Substitutions in a nanobody modelled against an HNH endonuclease

The target, an HNH endonuclease from Bacteroidota: MNTKVYYGEKLFDPRWIAKRKHILNRDQFKCVHCKRSEVKLHVHHRQYHIIKRLNVHADPWDYADNLLITLCESCHSKGHRLYEVPIKYI

The starting nanobody, numbered sequentially along its chain: QVQLVESGGGLVQAGGSLRLSCAASGYTFNIDVRGWFRQAPGKEREGVAAMYRKDGQPLYADSVKGRFTISRDKGKNTVYLQMDSLKPEDTATYYCAAFIYDSSYGPYWQWGQGTQVTVSS

The predicted pose of the binder on its target:
């Protein structure tokens, strides 16, 4: 059963901060689903990568841009109920 | 360039509270993320809390969630770390940080000089 991936201290890594900002700018600081701005926004991975040899998740900044999207908290929560985030072994 | 100056560290008994302050001077309006890191002797520096300017929701390390609160003044020149329910494990040098993107070096954290927090049992 797929659950949320915890990145822990990696969320403090400057590479993640920069990647998150890049995706927010691409999405115009708006939820891509409901188009709201001025609300709490999350940058979410549409797919999780597991490095097969090590059985660990790839670093959060090491994803192609099209594998991340900006969602508000409510749309993110609804998306988890409606869609399962796939796992790809690399 | 930005200068960061921490204050408010000290000695406190377990269960006590401290409030750290970080004053930023110089060119501060382009800094989108401010944060706090800490380093105990013999350990790697670790993230404690961070605050995004535009979308406001703070990030906390799991070890401090519920006990520490990052906040910012109305002018956004000073960032605070309220530390409640302190434990001896929180003993460390605490560093204020600002996220910097340099076109040549890429993204990095710029650090202050640090302030010591010591929690006795």
């Amino acid at each position: 059963m797929n659950t949320k991936v915890y990145y822990g201290e990696k969320l403090f890594d400057p590479r993640w901060i920069a990647k998150r900002k890049h995706i927010l700018n691409r999405d115009q600081f708006k939820c891509v689903h409901c188009k709201r701005s001025e609300v709490k926004l999350h940058v979410h991975h549409r797919q999780y990568h597991i490095i097969k040899r090590l059985n660990v998740h790839a670093d959060p900044w090491d994803y192609a841009d099209n594998l991340l999207i900006t969602l508000c908290e409510s749309c993110h929560s609804k998306g988890h109920r409606l869609y399962e985030v796939p796992i790809k072994y690399i | 360039q930005v200068q960061l100056v921490e204050s408010g560290g000290g000695l406190v008994q377990a269960g006590g509270s401290l409030r750290l302050s970080c004053a930023a001077s110089g060119y501060t309006f382009n800094i989108d993320v401010r944060g706090w890191f800490r380093q105990a002797p013999g350990k790697e520096r670790e993230g404690v809390a961070a605050m995004y300017r535009k979308d406001g929701q703070p990030l906390y390390a799991d070890s401090v969630k519920g006990r520490f609160t990052i906040s910012r003044d109305k002018g956004k020149n000073t960032v605070y770390l309220q530390m409640d329910s302190l434990k001896p494990e929180d003993t460390a040098t605490y560093y204020c940080a600002a996220f910097i993107y340099d076109s040549s070096y890429g993204p990095y954290w710029q650090w202050g000089q640090g302030t010591q927090v010591t929690v006795s049992s």

All structures and binding outcomes here are computed predictions, and none was measured.

1. The first variant was D55R+L59M, both in CDR2. Asp55 had formed a salt bridge with the target's Arg20, and Leu59 had rested against its Leu11 and Phe12. Predicted binding was much weaker, with no reliable placement of the nanobody. Arginine facing arginine may have brought repulsion, though methionine could share the blame.

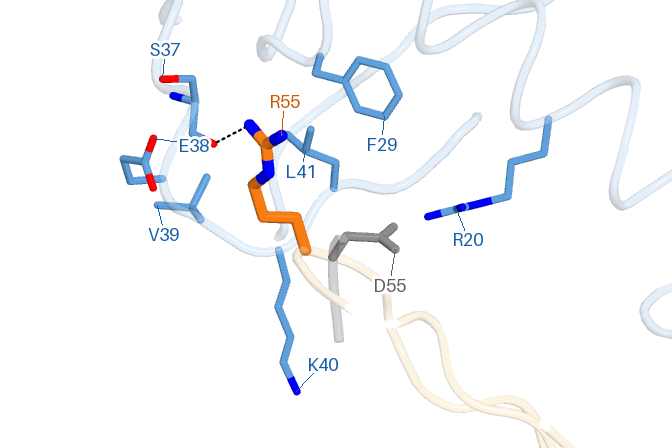
D55R near target Arg20, Phe29 and Lys40, with the old side chain gray, the new one orange and target residues blue. Each close-up shows one of several predicted models, with close polar atoms joined by dashes; a bond that most other predictions lack is treated as absent in the text.

2. Y52N+L59Y changed CDR2's Tyr52, which lay against target Ile17 and Arg20, along with Leu59 beside target Leu11 and Phe12. The variant came out far behind in the prediction and found no convincing pose. Asparagine offers much less packing surface than tyrosine, while a ring at 59 may have fitted poorly.

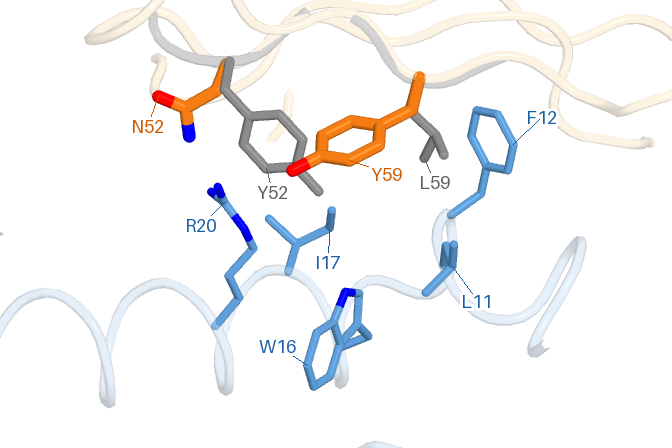
L59Y+Y52N with target Leu11, Phe12, Ile17 and Arg20.

3. V33L+K54R replaced CDR1's Val33, touching target Ile17, and CDR2's Lys54, touching target Phe29. Predicted binding was stronger, and this became the working design. Both contacts survived, and Arg54 added hydrogen bonds to the target backbone at Ser37 and Val39. The binder's Asp55 now met target Lys40 and the Leu41 backbone, although its Phe99 lost target Ala18. Leucine's reach and arginine's extra hydrogen-bond donors may both have helped.

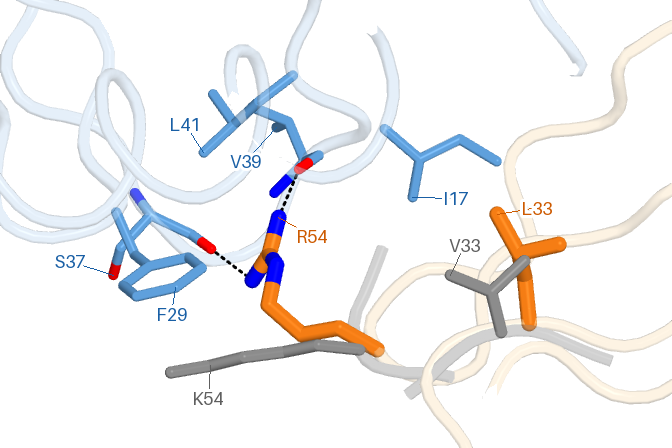
K54R+V33L with target Ile17, Phe29, Ser37 and Val39.

4. In Y52D+Q57Y, the outgoing Tyr52 had packed against target Arg20, while Gln57 of CDR2 had touched target Lys40 and hydrogen-bonded to His42. The pair was predicted to be very harmful. The nanobody shifted, with Asp52 pairing with target Lys21 and Tyr57 lying on Val39 and Lys40. New salt bridges apparently could not compensate for losses that included the binder's Ala50 on target Phe12 and its Asp55 on the Leu41 backbone.

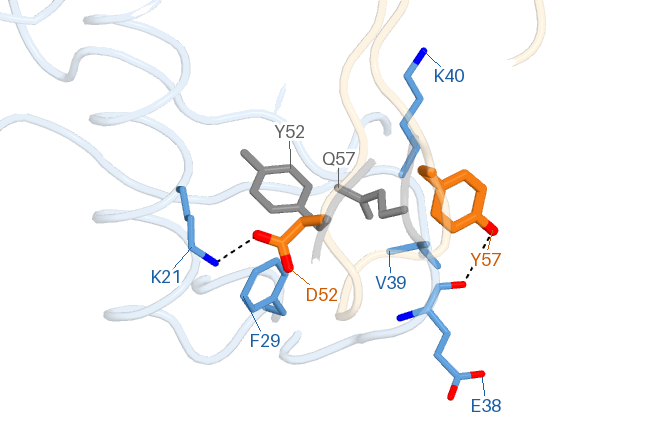
Q57Y+Y52D with target Lys21, Phe29, Val39 and Lys40.

5. L33I+Y101N altered Leu33, against target Ile17, and CDR3's Tyr101, against Ala18 of the same helix. Predicted binding fell sharply, leaving no dependable pose. Isoleucine branches closer to the backbone than leucine, and asparagine removes an aromatic surface, so either could have disturbed this nonpolar patch.

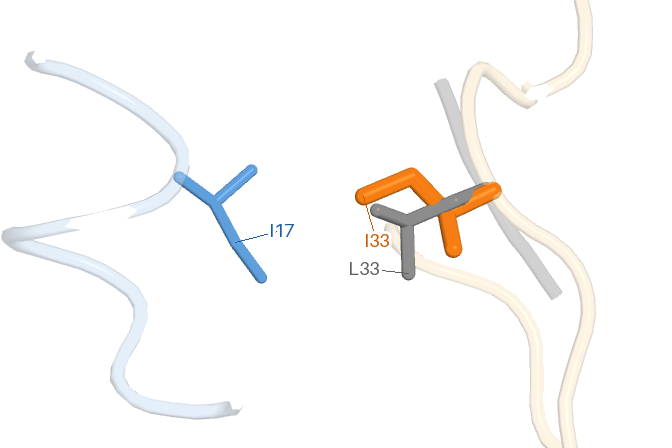
L33I beside target Ile17.

6. D32N+L33P+R54K changed CDR1's Asp32, salt-bridged to target Lys21, together with Leu33 on target Ile17 and Arg54 on the target's loop residues. This variant finished far behind in the prediction, without a settled pose. Lysine at 54 had been compatible with the starting complex, so the lost charge at 32 or proline's backbone constraint seemed likelier causes.

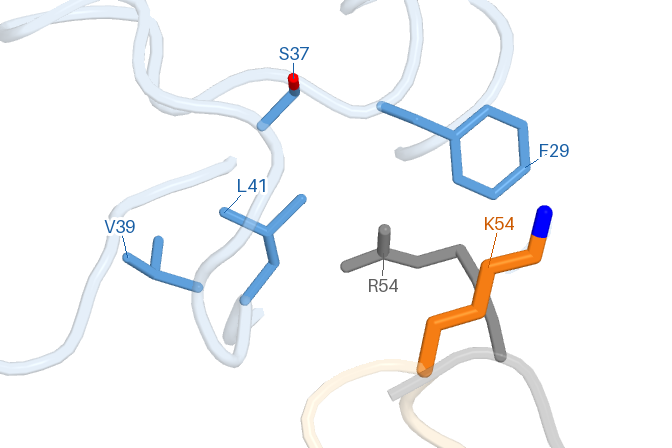
R54K with target Phe29, Ser37 and Val39.

7. Next came F29S+Q57N+Y101F. The binder's own Phe29, in CDR1, had no consistent target contact; Gln57 had touched target Lys40 and His42, and Tyr101 target Ala18. The variant came out ahead in the prediction and became the working design. Asn57 kept Lys40 and hydrogen-bonded to the Leu41 backbone instead of His42, Phe101 stayed on Ala18, and Ser29 made no lasting contact. The shorter amide may have suited the target strand, but no substitution was tested alone.

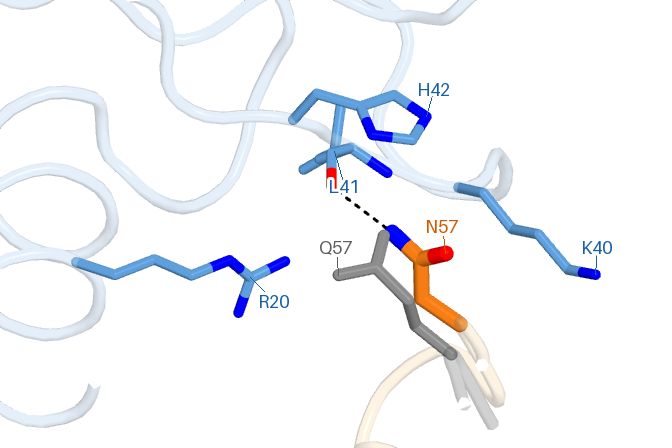
Q57N with target Lys40, Leu41 and His42.

8. A50M+Y52D+F99M replaced CDR2's Ala50 on target Phe12, Tyr52 on target Arg20, and CDR3's Phe99 on target Pro14 and Ile17. Predicted binding was far weaker. Both methionines retained the old contacts, and Met50 also reached Ile17, but Asp52 had no stable partner. The binder's Asp32 lost target Lys21 and its Asp55 lost Lys40, suggesting that the added nonpolar contact did not pay for a loosened rim.

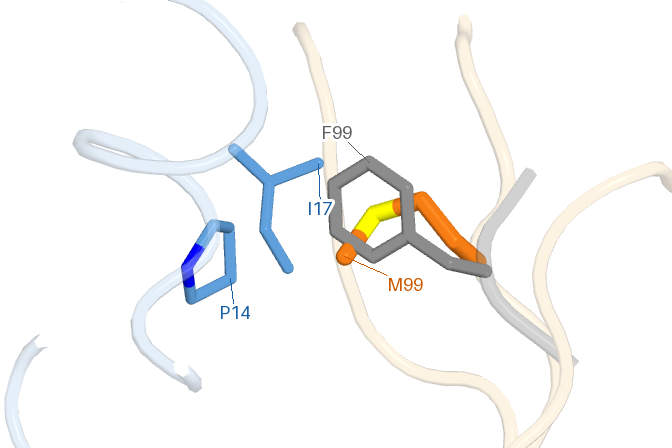
F99M with target Pro14 and Ile17.

9. L33F+A50I enlarged two binder residues that had touched target Ile17 and Phe12, respectively. The combination was predicted to be highly harmful, and no credible complex emerged. Both replacements were hydrophobic, so crowding was a more plausible explanation than mismatched polarity.

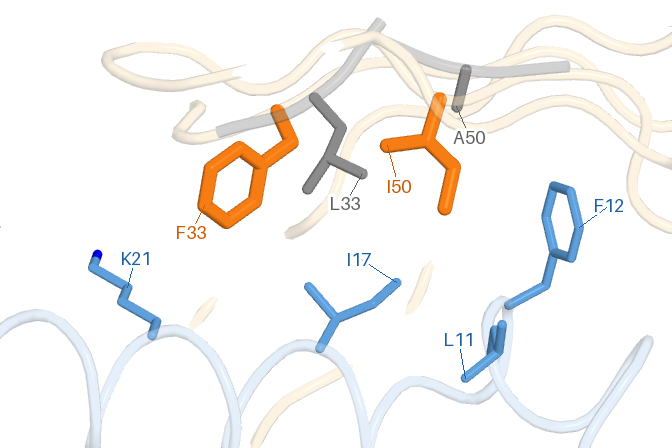
A50I+L33F with target Leu11, Phe12, Ile17 and Lys21.

10. R34Q+I100V+Y105K changed one CDR1 and two CDR3 residues, none in regular contact with the target. The set was predicted to be harmless but no real gain, so it was not kept. The new side chains also lacked lasting contacts, which probably explained the tolerance. Elsewhere, the binder's Phe101 gained target Ile17, while its Asp32 and Ala50 lost packing against Lys21 and Phe12.

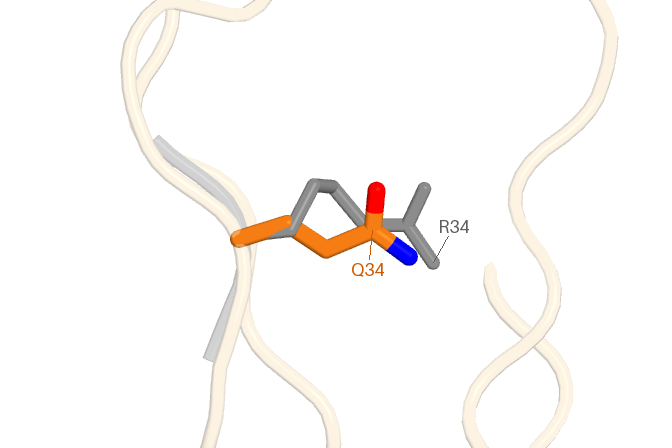
R34Q, with no target residue near enough to be drawn.

11. D32R+D55G+W109N replaced Asp32, paired with target Lys21, and Asp55, at target Lys40 and Leu41. It also replaced CDR3's Trp109, which had hydrogen-bonded to the target's Phe12 backbone and covered Pro14 and Ile17. Predicted binding dropped steeply, and the nanobody could not be placed reliably. A reversed charge and two much smaller residues each offered a possible cause.

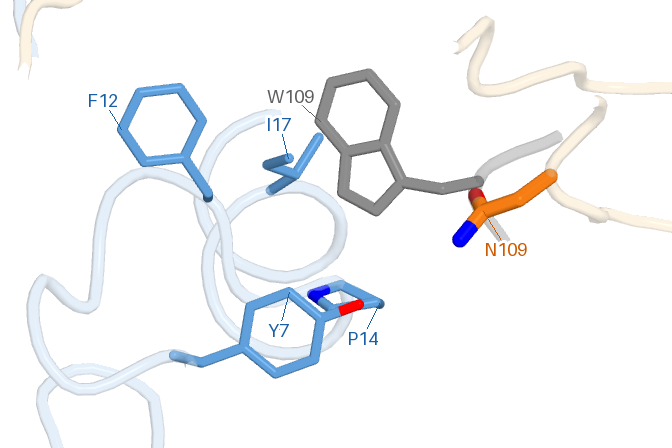
W109N with target Phe12, Pro14 and Ile17.

12. In D32G+Y52F+L59K, the old residues had contacted target Lys21, Arg20 and the Leu11–Phe12 pair, respectively. The prediction put this variant far behind, with no trustworthy pose. Losing the salt bridge and putting a charge against nonpolar residues could both have been costly, so the value of Tyr52's hydroxyl remained unknown.

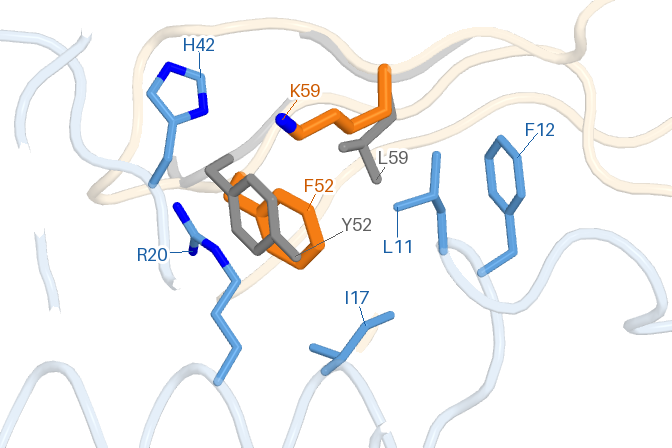
Y52F+L59K with target Leu11, Phe12, Ile17 and Arg20.

13. R54I+N57G changed Arg54, then resting on target Phe29, and Asn57, at target Lys40 and the Leu41 backbone. Predicted binding was weaker. In a shifted pose, Ile54 only grazed target Glu38 and Val39, and Gly57 hardly reached Lys40. The binder's Asp55 turned to target Arg20, and its Asp32 lost Lys21. The two polar side chains may have helped hold CDR2 in position.

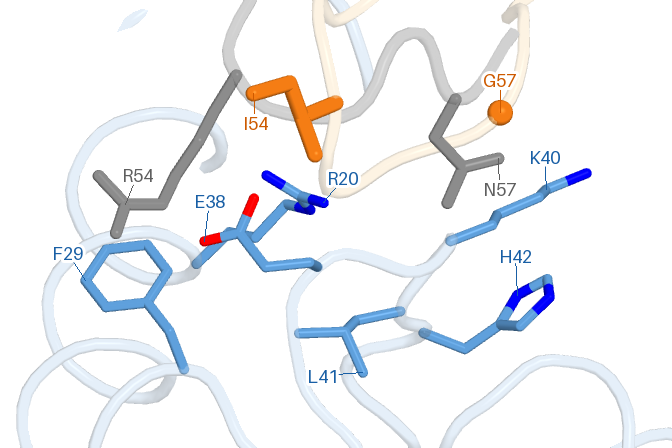
N57G+R54I with target Phe29, Glu38, Lys40 and Leu41.

14. L33M+Y52W substituted Leu33 on target Ile17 and Tyr52 on target Arg20. It came out behind in the prediction. Met33 still touched Ile17, and Trp52 covered both Ile17 and Arg20, so the contacts did not explain the decline.

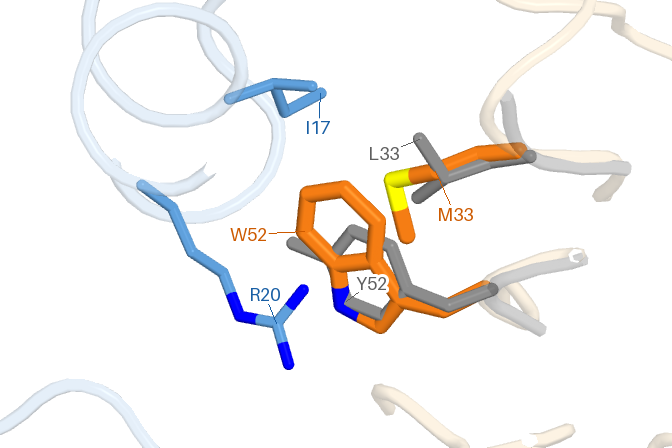
Y52W+L33M with target Ile17 and Arg20.

15. D55S+L59I+F99N involved Asp55 at target Lys40 and Leu41, Leu59 at Leu11 and Phe12, and Phe99 at Pro14 and Ile17. These substitutions were predicted to be very harmful together and gave no well-defined complex. Asparagine was probably a poor match for the nonpolar helix surface, and serine lacked aspartate's charge and reach.

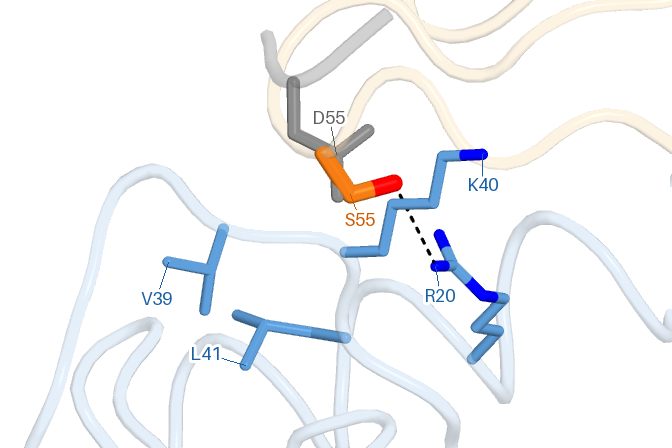
D55S with target Arg20, Val39, Lys40 and Leu41.

16. Y52R+N57K+P107A replaced Tyr52 on target Arg20, Asn57 on target Lys40 and Leu41, and CDR3's Pro107, which only brushed target Pro14 and Ala18. Predicted binding was much weaker, and the pose was unresolved. Two added positive charges may have been repelled by Arg20 and Lys40.

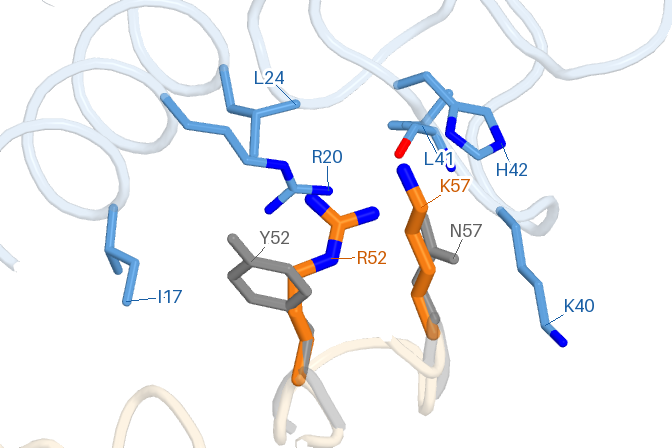
Y52R+N57K with target Arg20, Lys40, Leu41 and His42.

17. D32N+P107F altered Asp32, the partner of target Lys21, and Pro107, lightly touching target Pro14 and Ala18. The variant fell far behind in the prediction. The nanobody adopted a different pose, with Asn32 hydrogen-bonded to target His57 and Phe107 against target Tyr7, Tyr48 and His57. The missing charge or the bulky ring may have disfavored the earlier arrangement.

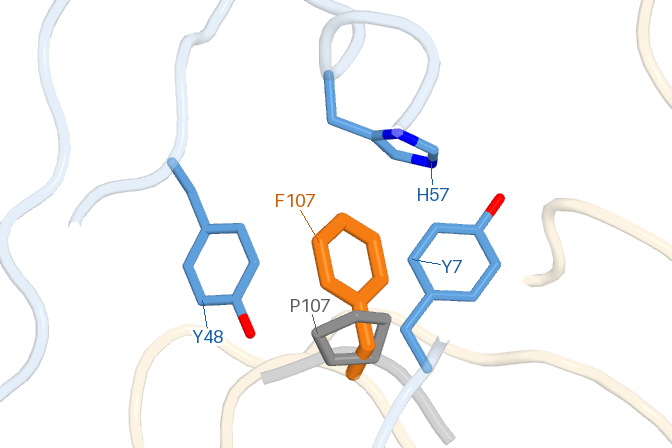
P107F with target Tyr7, Tyr48 and His57.

18. D32F+W109F put phenylalanine in place of Asp32, paired with target Lys21, and Trp109, which spanned target Phe12, Pro14 and Ile17. Predicted binding was far weaker, with no consistent docking position. Phenylalanine can supply neither a salt bridge nor tryptophan's side-chain hydrogen bond, and either loss may have mattered.

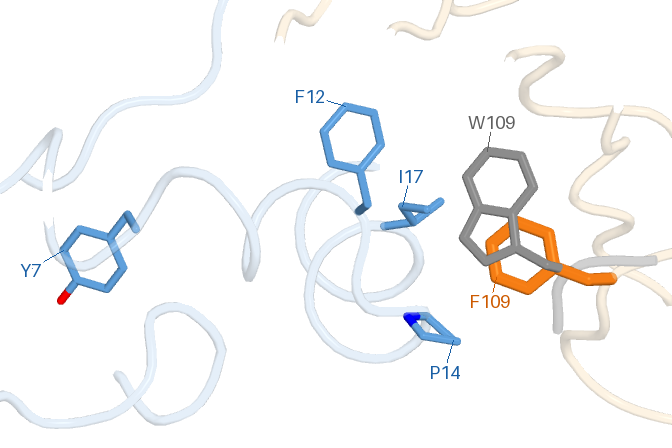
W109F with target Tyr7, Phe12, Pro14 and Ile17.

The best design was variant 7, carrying F29S+V33L+K54R+Q57N+Y101F relative to the start. Its predicted binding was much stronger than the starting nanobody's, although confidence in the modelled interface was only moderate.

Its sequence: QVQLVESGGGLVQAGGSLRLSCAASGYTSNIDLRGWFRQAPGKEREGVAAMYRRDGNPLYADSVKGRFTISRDKGKNTVYLQMDSLKPEDTATYYCAAFIFDSSYGPYWQWGQGTQVTVSS

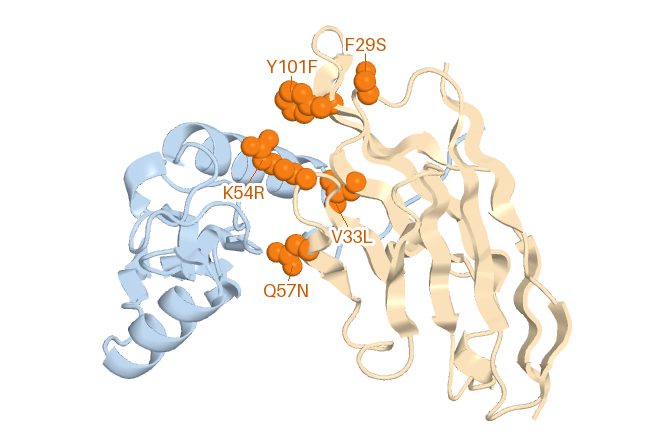
The whole final complex, with the target pale blue, the binder pale orange and side chains that differ from the start as orange spheres.

The predictions favored closely fitted nonpolar cover for the target's helical surface. The binder's Leu59, Ala50 and framework Phe37 met the Leu11–Phe12 patch, while its Leu33, Phe99, Phe101 and Trp109 covered Pro14, Ile17 and Ala18. Trp109 also hydrogen-bonded to the Phe12 backbone.

Around that core, the predictions favored an acid at binder position 32 for target Lys21, tyrosine at 52 against Arg20, and arginine at 54 against target Phe29. Short polar side chains, Asp55 and Asn57, suited target Lys40 and the Leu41 backbone.

They disfavored variants that put positive charge at 32, 52, 55 or 57, added bulk at 50, enlarged Leu33 further, or made the aromatic contacts small and polar. Every variant that replaced Asp32, Tyr52, Asp55, Leu59 or Trp109 came out behind. Because substitutions always came in groups, these preferences remain inferences about the individual positions.